User: The target is the thiosulfate sulfurtransferase GlpE: MIRKQEITTFEFPEGAVIWDVRDTKAYTEAHVKGAVNRPIAEITSDSLTQVAADQPIYILCGGGSKAPRAAELLDGFDASREYVVLMGGTRAARDAGLPLEQGA

The starting nanobody, numbered sequentially rather than by an antibody scheme, is: QVQLQESGGGLVQPGGSLRLSCAASGSISSLLGIGWYRQAPGKQREQVATIYKSGLIDYADSVKGRFTISRDNAKNTVYLQMNSLKPEDTAVYYCNAFWISPSLRLDESWGQGTQVTVSS

The predicted pose of the binder on its target:
């Protein structure tokens, strides 16, 4: 199941699984606090094996098409999971003053 | 492998309309989405509209309310209806499809591009 949510309304629940699907260079320069880098070019069916089946996966990018594409790819691997595209991505998070980090 | 055939570009006056078509063929059962991107001279290629396998639709903010993407599943064809065209819509428009490859990775195909020119 895939749904959308504006990143500016996301409350960052404790323990949330948050994937930034941009390439590693972009992630390292600045990323939303709590996001883990999972570049879309590196996503395979094995990417899901380390996430508990009942955990929603929140997916973001820079604000373009990478996050919804990643969600469709992952849903193709396991349609029983919940995927949430965080609309607006890193650009909207920056513009709204949400916490960003640098580095791995 | 998915092959794409675009058509429908041209020259139109501001306020006019055009309809782009993109017919998909090949490994179409593995499609995850089809959409339109555009590239103006000196600018980066940007998403215009995409219709996903899940039924989700994305539009660029600059085209919302003016452009409509639709799909004819019987013909495996995606359309972009472009109304109220502006000079800033002038670009080469590319059809893009993405799918799950046999290696279970994301893959994509691009059309050759079709020119849309909005000028008085």
């Amino acid at each position: 199941m895939i749904r959308k949510q504006e990143i500016t309304t996301f409350e960052f629940p404790e323990g949330a699984v948050i994937w930034d699907v941009r390439d590693t260079k972009a992630y390292t320069e600045a990323h939303v606090k709590g996001a883990v880098n999972r570049p879309i070019a590196e996503i395979t069916s094995d990417s899901l094996t380390q996430v508990a089946a009942d955990q929603p996966i929140y997916i973001l990018c820079g604000g373009g098409s990478k996050a919804p594409r990643a969600a469709e790819l992952l849903d193709g691997f396991d349609a029983s999971r919940e995927y949430v595209v965080l609309m607006g991505g890193t650009r909207a998070a920056r513009d709204a003053g949400l916490p960003l980090e640098q580095g791995a | 492998q998915v092959q794409l055939q675009e058509s429908g570009g041209g020259l139109v006056q501001p306020g006019g309309s055009l309809r782009l078509s993109c017919a998909a063929s090949g490994s179409i059962s593995s499609l995850l989405g089809i959409g339109w991107y555009r590239q103006a001279p000196g600018k980066q290629r940007e998403q215009v509209a995409t219709i996903y396998k899940s039924g989700l639709i994305d539009y660029a903010d600059s085209v919302k309310g003016r452009f409509t993407i639709s799909r004819d599943n019987a013909k495996n064809t995606v359309y972009l209806q472009m109304n109220s065209l502006k000079p800033e819509d002038t670009a080469v428009y590319y059809c893009n499809a993405f799918w799950i490859s046999p290696s279970l990775r994301l893959d994509e195909s691009w059309g050759q591009g079709t020119q849309v020119t909005v000028s008085s």

All structures and binding changes here are computed predictions, not lab measurements.

In the first round, does the binder's L32->F variant outperform the starting design at binding?

Model: No, it is predicted to underperform by a wide margin. L32, in CDR1, rests against the target's helical residues E72 and L73. Phenylalanine keeps both and reaches target G76, but binder R105 loses touch with target T44. The larger ring may fit awkwardly against the helix.

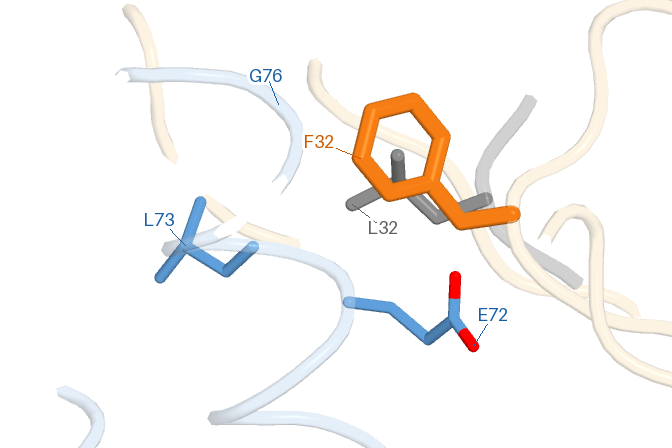
L32->F beside target E72, L73 and G76, with the old side chain gray, the new one orange and target residues blue. Throughout, dashed lines are the polar contacts of just the one model drawn; the text goes by what most predictions agree on, which may be fewer bonds.

User: What's the binding verdict on F98->Q?

Model: Unfavorable: weaker predicted binding. In CDR3, glutamine still lies against target R69, as the ring does, and binder Y52 gains contact with that arginine. However, the binder loses N96's hydrogen bond to R69, D58's salt bridge to target K4 and L56's contact with target I2. A flat ring may position the arginine better.

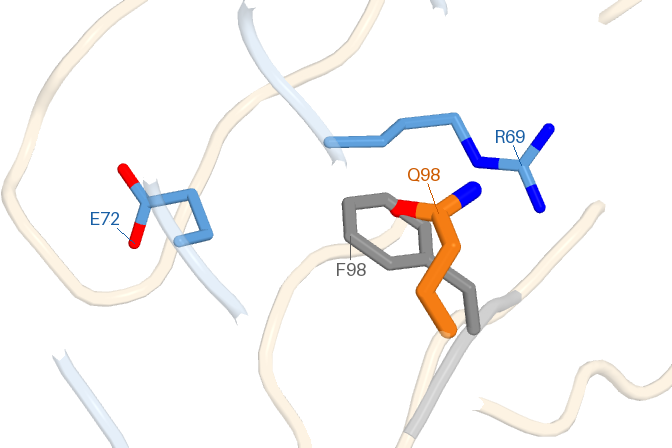
F98->Q with target R69 and E72.

User: Can you tell me whether L32->V + I57->L + F98->M + R105->T damages the interface?

Model: Yes, predicted binding suffers badly. Valine reaches target E72 but not L73, position 57 in CDR2 loses its backbone hydrogen bond to target K4, and position 105 in CDR3 lets go of target T44. Methionine stays against target R69. Binder S54 also loses its backbone hydrogen bond to E72. No single mutation can be blamed.

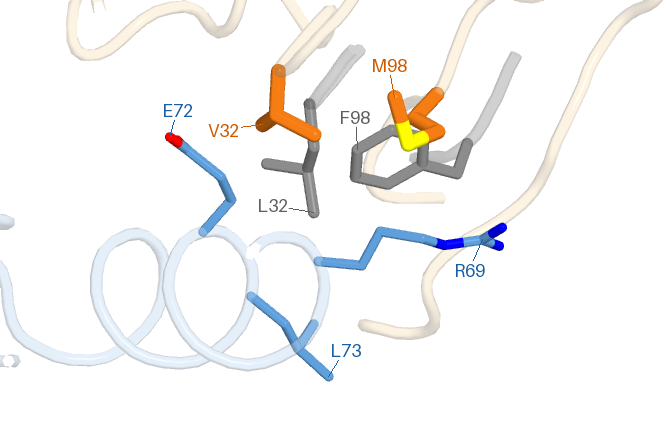
L32->V and F98->M with target R69, E72 and L73.

User: Is binding lower or higher after L32->Y + Y52->Q + L56->F + D58->N?

Model: Much lower in the prediction, with no reliable placement of the binder. The original residues cover target E72, L73, P68, I2 and K4. Removing the ring at binder position 52 or the charge facing K4 could matter, but the effects cannot be separated.

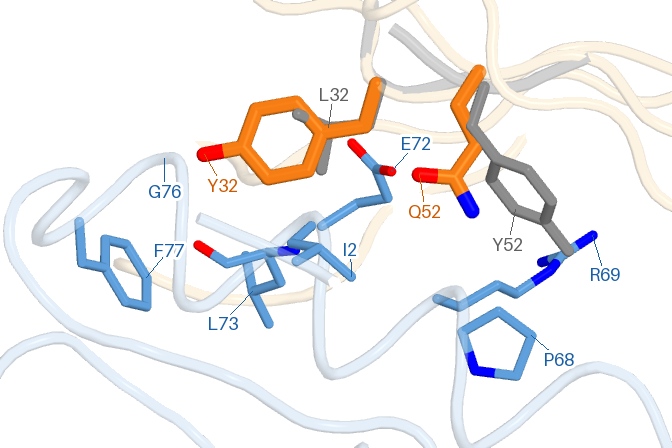
Y52->Q and L32->Y laid onto the earlier design's pose, near target P68, E72 and L73.

User: Can I order N96->R without worrying about losing binding?

Model: No, binding is expected to drop sharply. N96, in CDR3, hydrogen-bonds to target R69, while the variant has no dependable pose. A long, positive side chain probably crowds and repels that arginine.

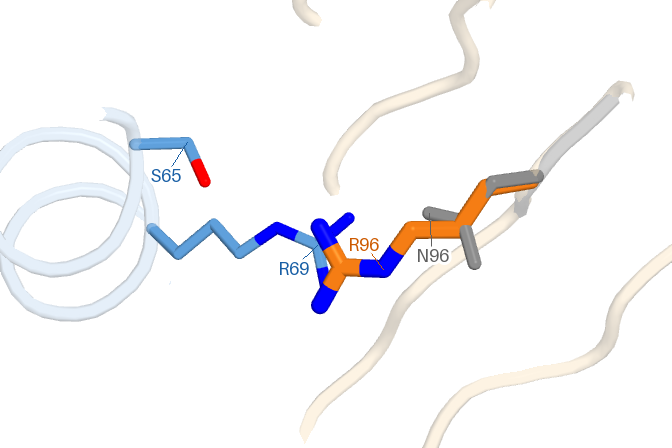
N96->R laid onto the earlier design's pose, near target S65 and R69.

User: Indicate whether Y52->R raises, lowers or preserves binding.

Model: It greatly lowers predicted binding. This CDR2 tyrosine lies against target P68 and E72, and with arginine the binder's placement becomes uncertain. Although arginine could in principle pair with E72, this stretch of helix seems to prefer a broad aromatic face.

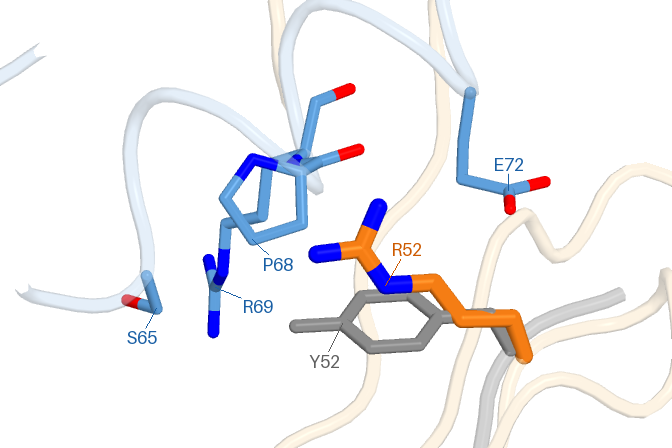
Y52->R overlaid on the earlier pose, with target S65, P68, R69 and E72.

User: Does L104->G outperform the best design so far, which is still the starting one?

Model: Yes, it is predicted to outperform it and is carried forward. L104, in CDR3, only grazes target T44 and F77, and glycine likewise skims those and target I43. The contacts don't explain the gain, though glycine may let the loop turn more comfortably.

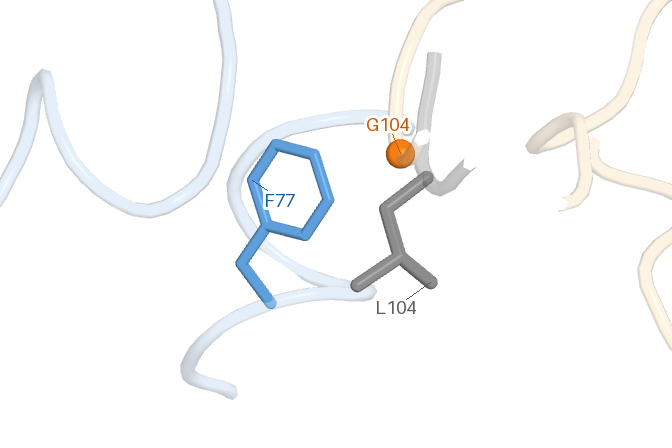
L104->G near target F77.

User: On that background, what's the verdict on Y52->I + L56->N + I57->K + G104->S?

Model: Unfavorable: far weaker computed binding, without a trustworthy pose. The set replaces the ring against target P68 and E72 and the leucine against target I2, while binder positions 57 and 104 have little contact to lose. Lost CDR2 packing is a plausible cause, but it isn't isolated.

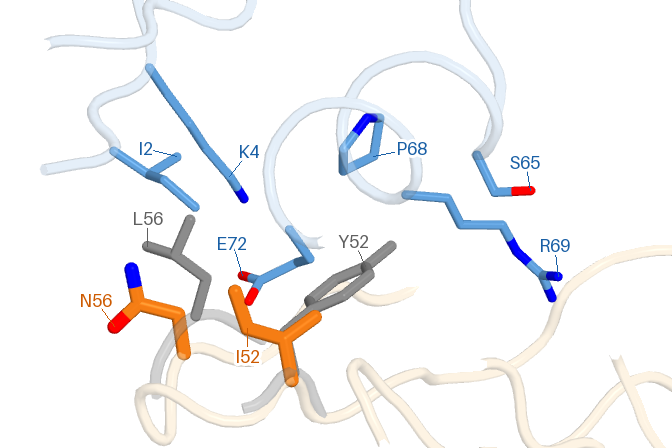
Y52->I and L56->N overlaid on the earlier pose, near target I2, K4, P68 and E72.

User: Would K53->Y + D58->S + G104->P + E108->D damage the interface?

Model: Yes, modelled binding suffers heavily, and no clear binding arrangement emerges. Serine removes the charge paired with target K4, and aspartate shortens the CDR3 acid paired with target R69. Binder K53, in CDR2, and G104 touch the target only lightly, though proline could restrict the loop. Any of these might contribute.

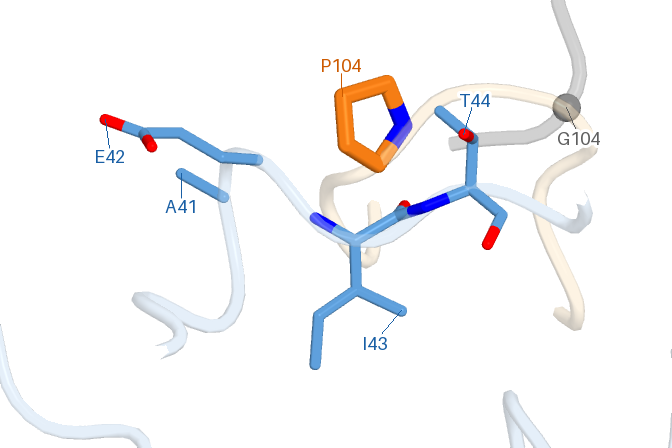
G104->P laid onto the earlier pose, beside target A41, E42, I43 and T44.

User: Is binding lower or higher after L32->R + I57->L + D58->L + E108->D?

Model: Higher, by prediction, making this the best design so far. R32 gives up contact with target L73 but forms salt bridges with target E72 and D75 and a hydrogen bond to E72's backbone, a good chemical match for that acidic patch. L58 trades the salt bridge with target K4 for packing against target G64 and S65. L57 only brushes target M87, and D108 keeps the bridge to target R69.

Elsewhere, binder L56 moves from target I2 to P68 and V85, and framework Y37 loses its hydrogen bonds to target S65 and R69. This round alone cannot assign the credit.

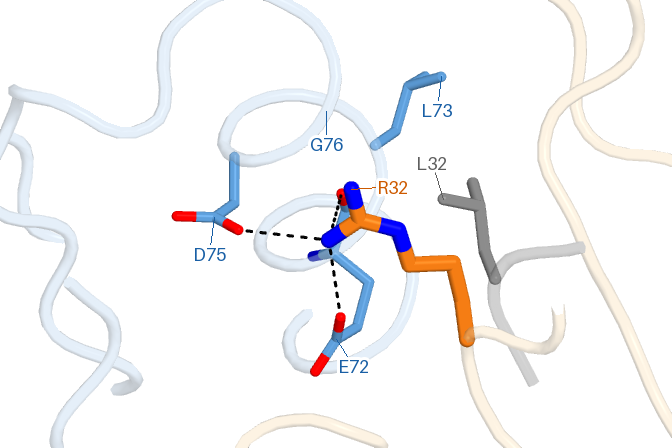
L32->R with target E72, L73, D75 and G76.

User: Can I order D108->E without worrying about losing binding?

Model: Yes, predicted binding holds about steady. Either acid forms the salt bridge with target R69, although binder L106 loses its contact with that arginine in the variant. The shorter acid therefore seems not to drive the previous gain. The design keeps D108.

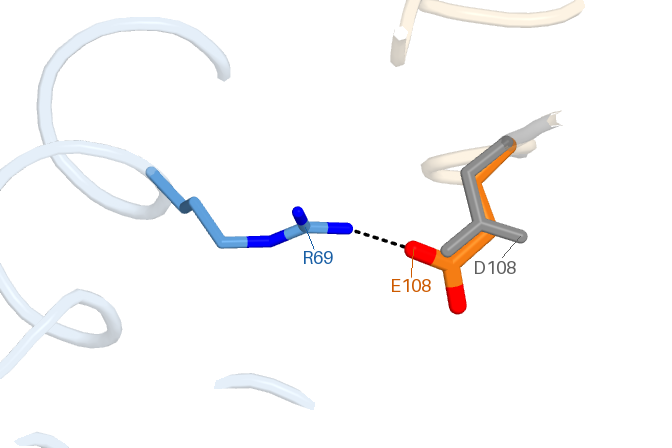
D108->E with target R69.

User: Does R32->L + L58->D + G104->L + D108->E raise, lower or preserve binding?

Model: It lowers computed binding a great deal. This restores the starting sequence except for L57. The salt bridge to target K4 returns, but those to target E72 and D75 go, as does the packing against target G64 and S65. Since D108->E alone is neutral, the loss probably comes from some combination of binder positions 32, 58 and 104.

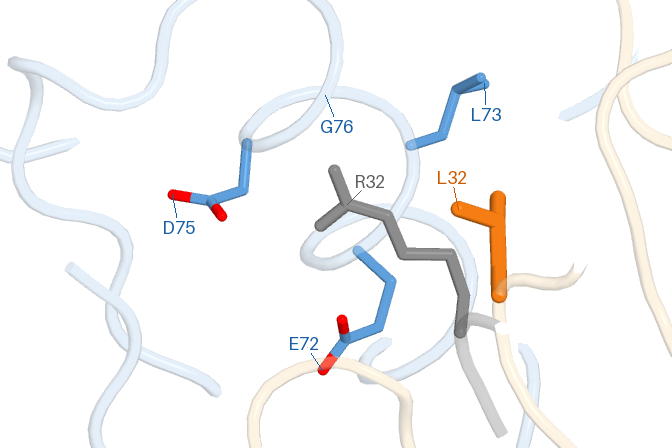
R32->L with target E72, L73, D75 and G76.

User: Does R32->I + L57->F + F98->Y + G104->Q outperform the best design so far?

Model: No, it falls far behind in predicted binding. Y98 adds a hydrogen bond to target R69, but I32 merely touches target E72, without the salt bridges. F57 and Q104 make little or no contact, and binder L56 comes away from target P68, V85 and M87. Losing the charge at 32 is a reasonable suspect, though it doesn't change alone.

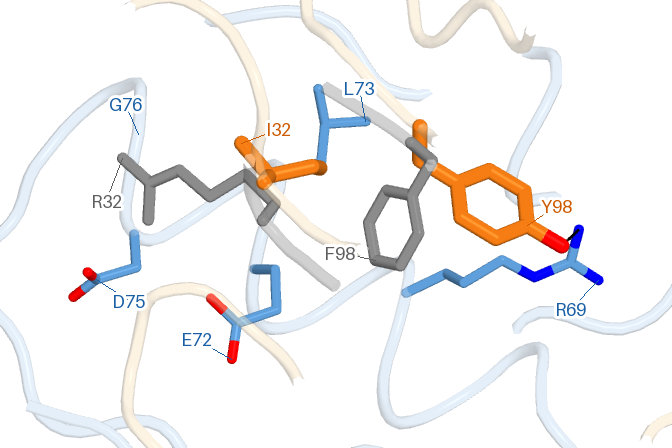
R32->I and F98->Y near target R69, E72 and D75.

User: What's the binding verdict on K53->R?

Model: Indifferent: no real change is predicted. Both lysine and arginine make only glancing contact with target E72, so swapping one positive side chain for another appears to matter little. K53 stays.

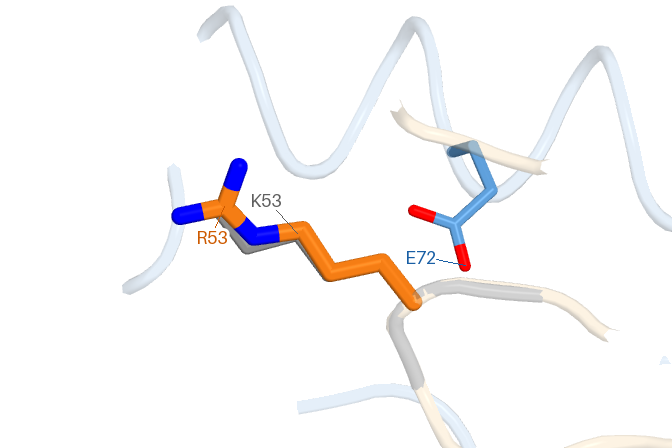
K53->R beside target E72.

User: Can you tell me whether R32->K + Y52->S + S54->G + L106->F harms the interface?

Model: Yes, binding is predicted to suffer severely, and the pose is too uncertain to read new contacts. Binder R32, Y52 and S54 all engage target E72, so much of that grip changes at once, including the loss of a ring and the CDR2 serine's hydroxyl. Phenylalanine might also crowd the spot where L106, in CDR3, meets target I40, R69 and L73.

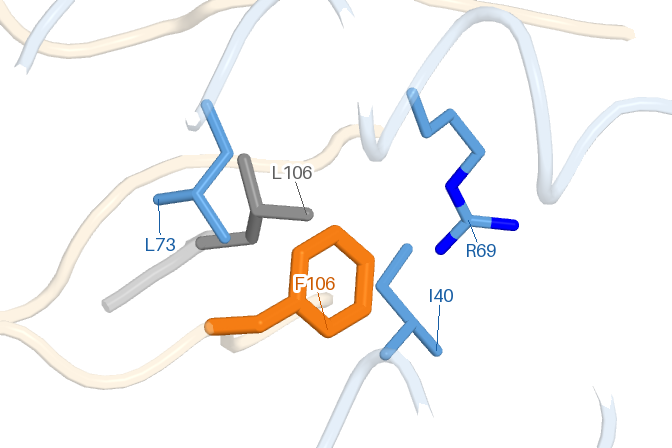
L106->F with target I40, R69 and L73.

User: Is binding lower or higher after Y52->W + K53->T + S54->P + F98->W?

Model: Far lower as modelled, with no convincing placement. Tryptophans may be too bulky where the existing rings meet target P68, R69 and E72. Proline lacks both the hydroxyl and the backbone NH of serine, so it could disrupt the hydrogen bonds to E72. Which change matters most is unresolved.

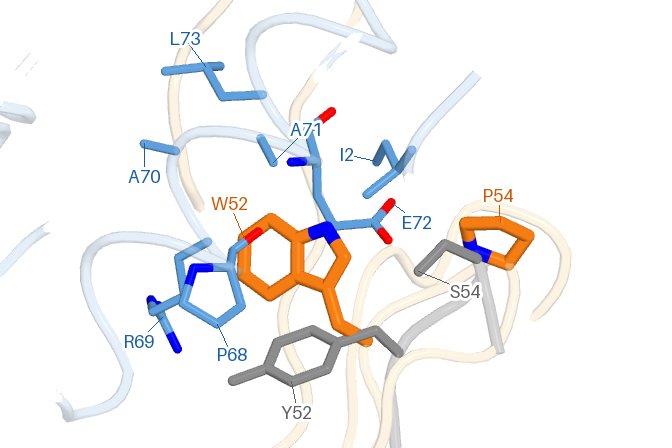
Y52->W and S54->P overlaid on the earlier pose, near target I2, P68, R69 and E72.

User: Can I order L56->I without risking binding?

Model: Yes, binding is expected to improve, and this becomes the best design so far. Isoleucine keeps this CDR2 position against target K4, V85 and M87 while leaving P68, and binder K53 gains a backbone hydrogen bond to target E72. Branching closer to the backbone may suit these target strands and help seat the loop.

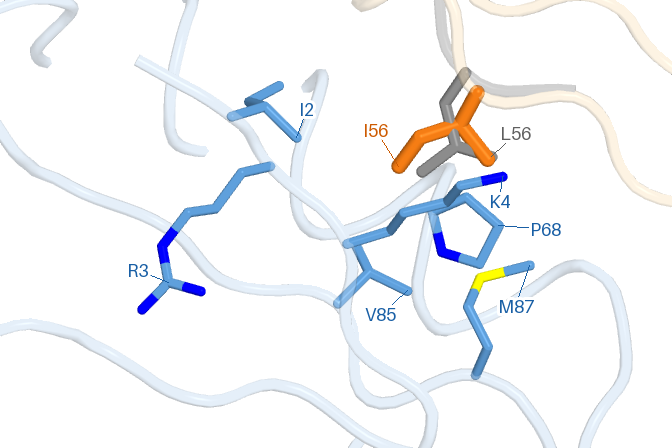
L56->I among target K4, P68, V85 and M87.

User: Indicate whether N96->P raises, lowers or preserves binding.

Model: It lowers predicted binding, so N96 stays. By now the asparagine only grazes target R69, and proline makes no consistent contact. The salt bridge between framework D61 and target R91 also disappears. Proline may distort the base of CDR3 and shift how the binder sits.

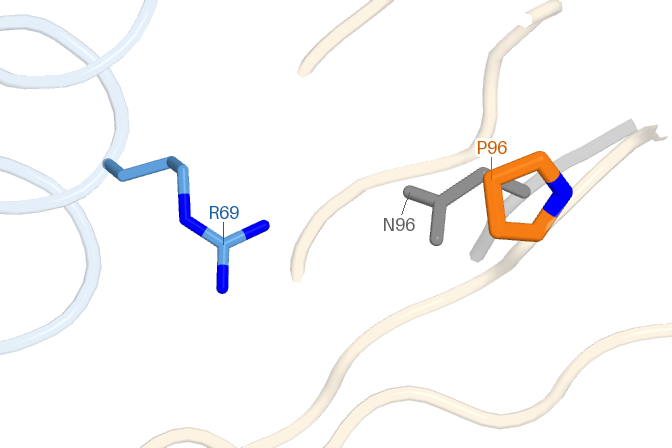
N96->P beside target R69.

User: Which design is best overall?

Model: The one carrying L32->R + L56->I + I57->L + D58->L + L104->G + E108->D. It is predicted to bind far better than the start, with a confidently modelled interface.

Its sequence is: QVQLQESGGGLVQPGGSLRLSCAASGSISSLRGIGWYRQAPGKQREQVATIYKSGILLYADSVKGRFTISRDNAKNTVYLQMNSLKPEDTAVYYCNAFWISPSGRLDDSWGQGTQVTVSS

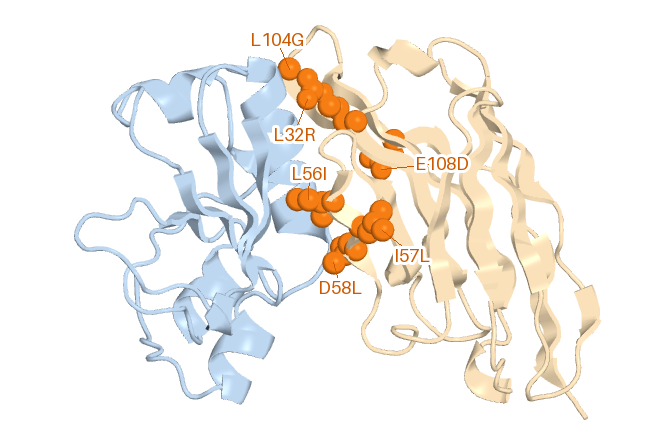
The whole final complex, with the target pale blue, the binder pale orange and side chains that differ from the start as orange spheres.

User: What does this target want from a binder?

Model: The predictions favor a close grip on the target helix bearing P68, R69, E72, L73 and D75. Binder R32 supplies a positive charge for the two acids, while S54 and the backbone of K53 hydrogen-bond to E72. Aromatic rings at binder positions 52 and 98 lie along the helix, supported by the aliphatic I100 and L106, and either acid at 108 pairs with target R69.

Beside that helix, they favor binder isoleucine 56 against the target's strands and glycine 104 in CDR3, each an improvement on its own. The best design also sets L58 against target G64 and S65 and pairs D61 with target R91, though R32 and L58 are supported only as part of a group.

The predictions argue against phenylalanine at binder position 32, arginine or proline at 96, and exchanging the rings for arginine at 52 or glutamine at 98. Every combination that replaces either ring also fares much worse, so Y52 and F98 are the safer choices.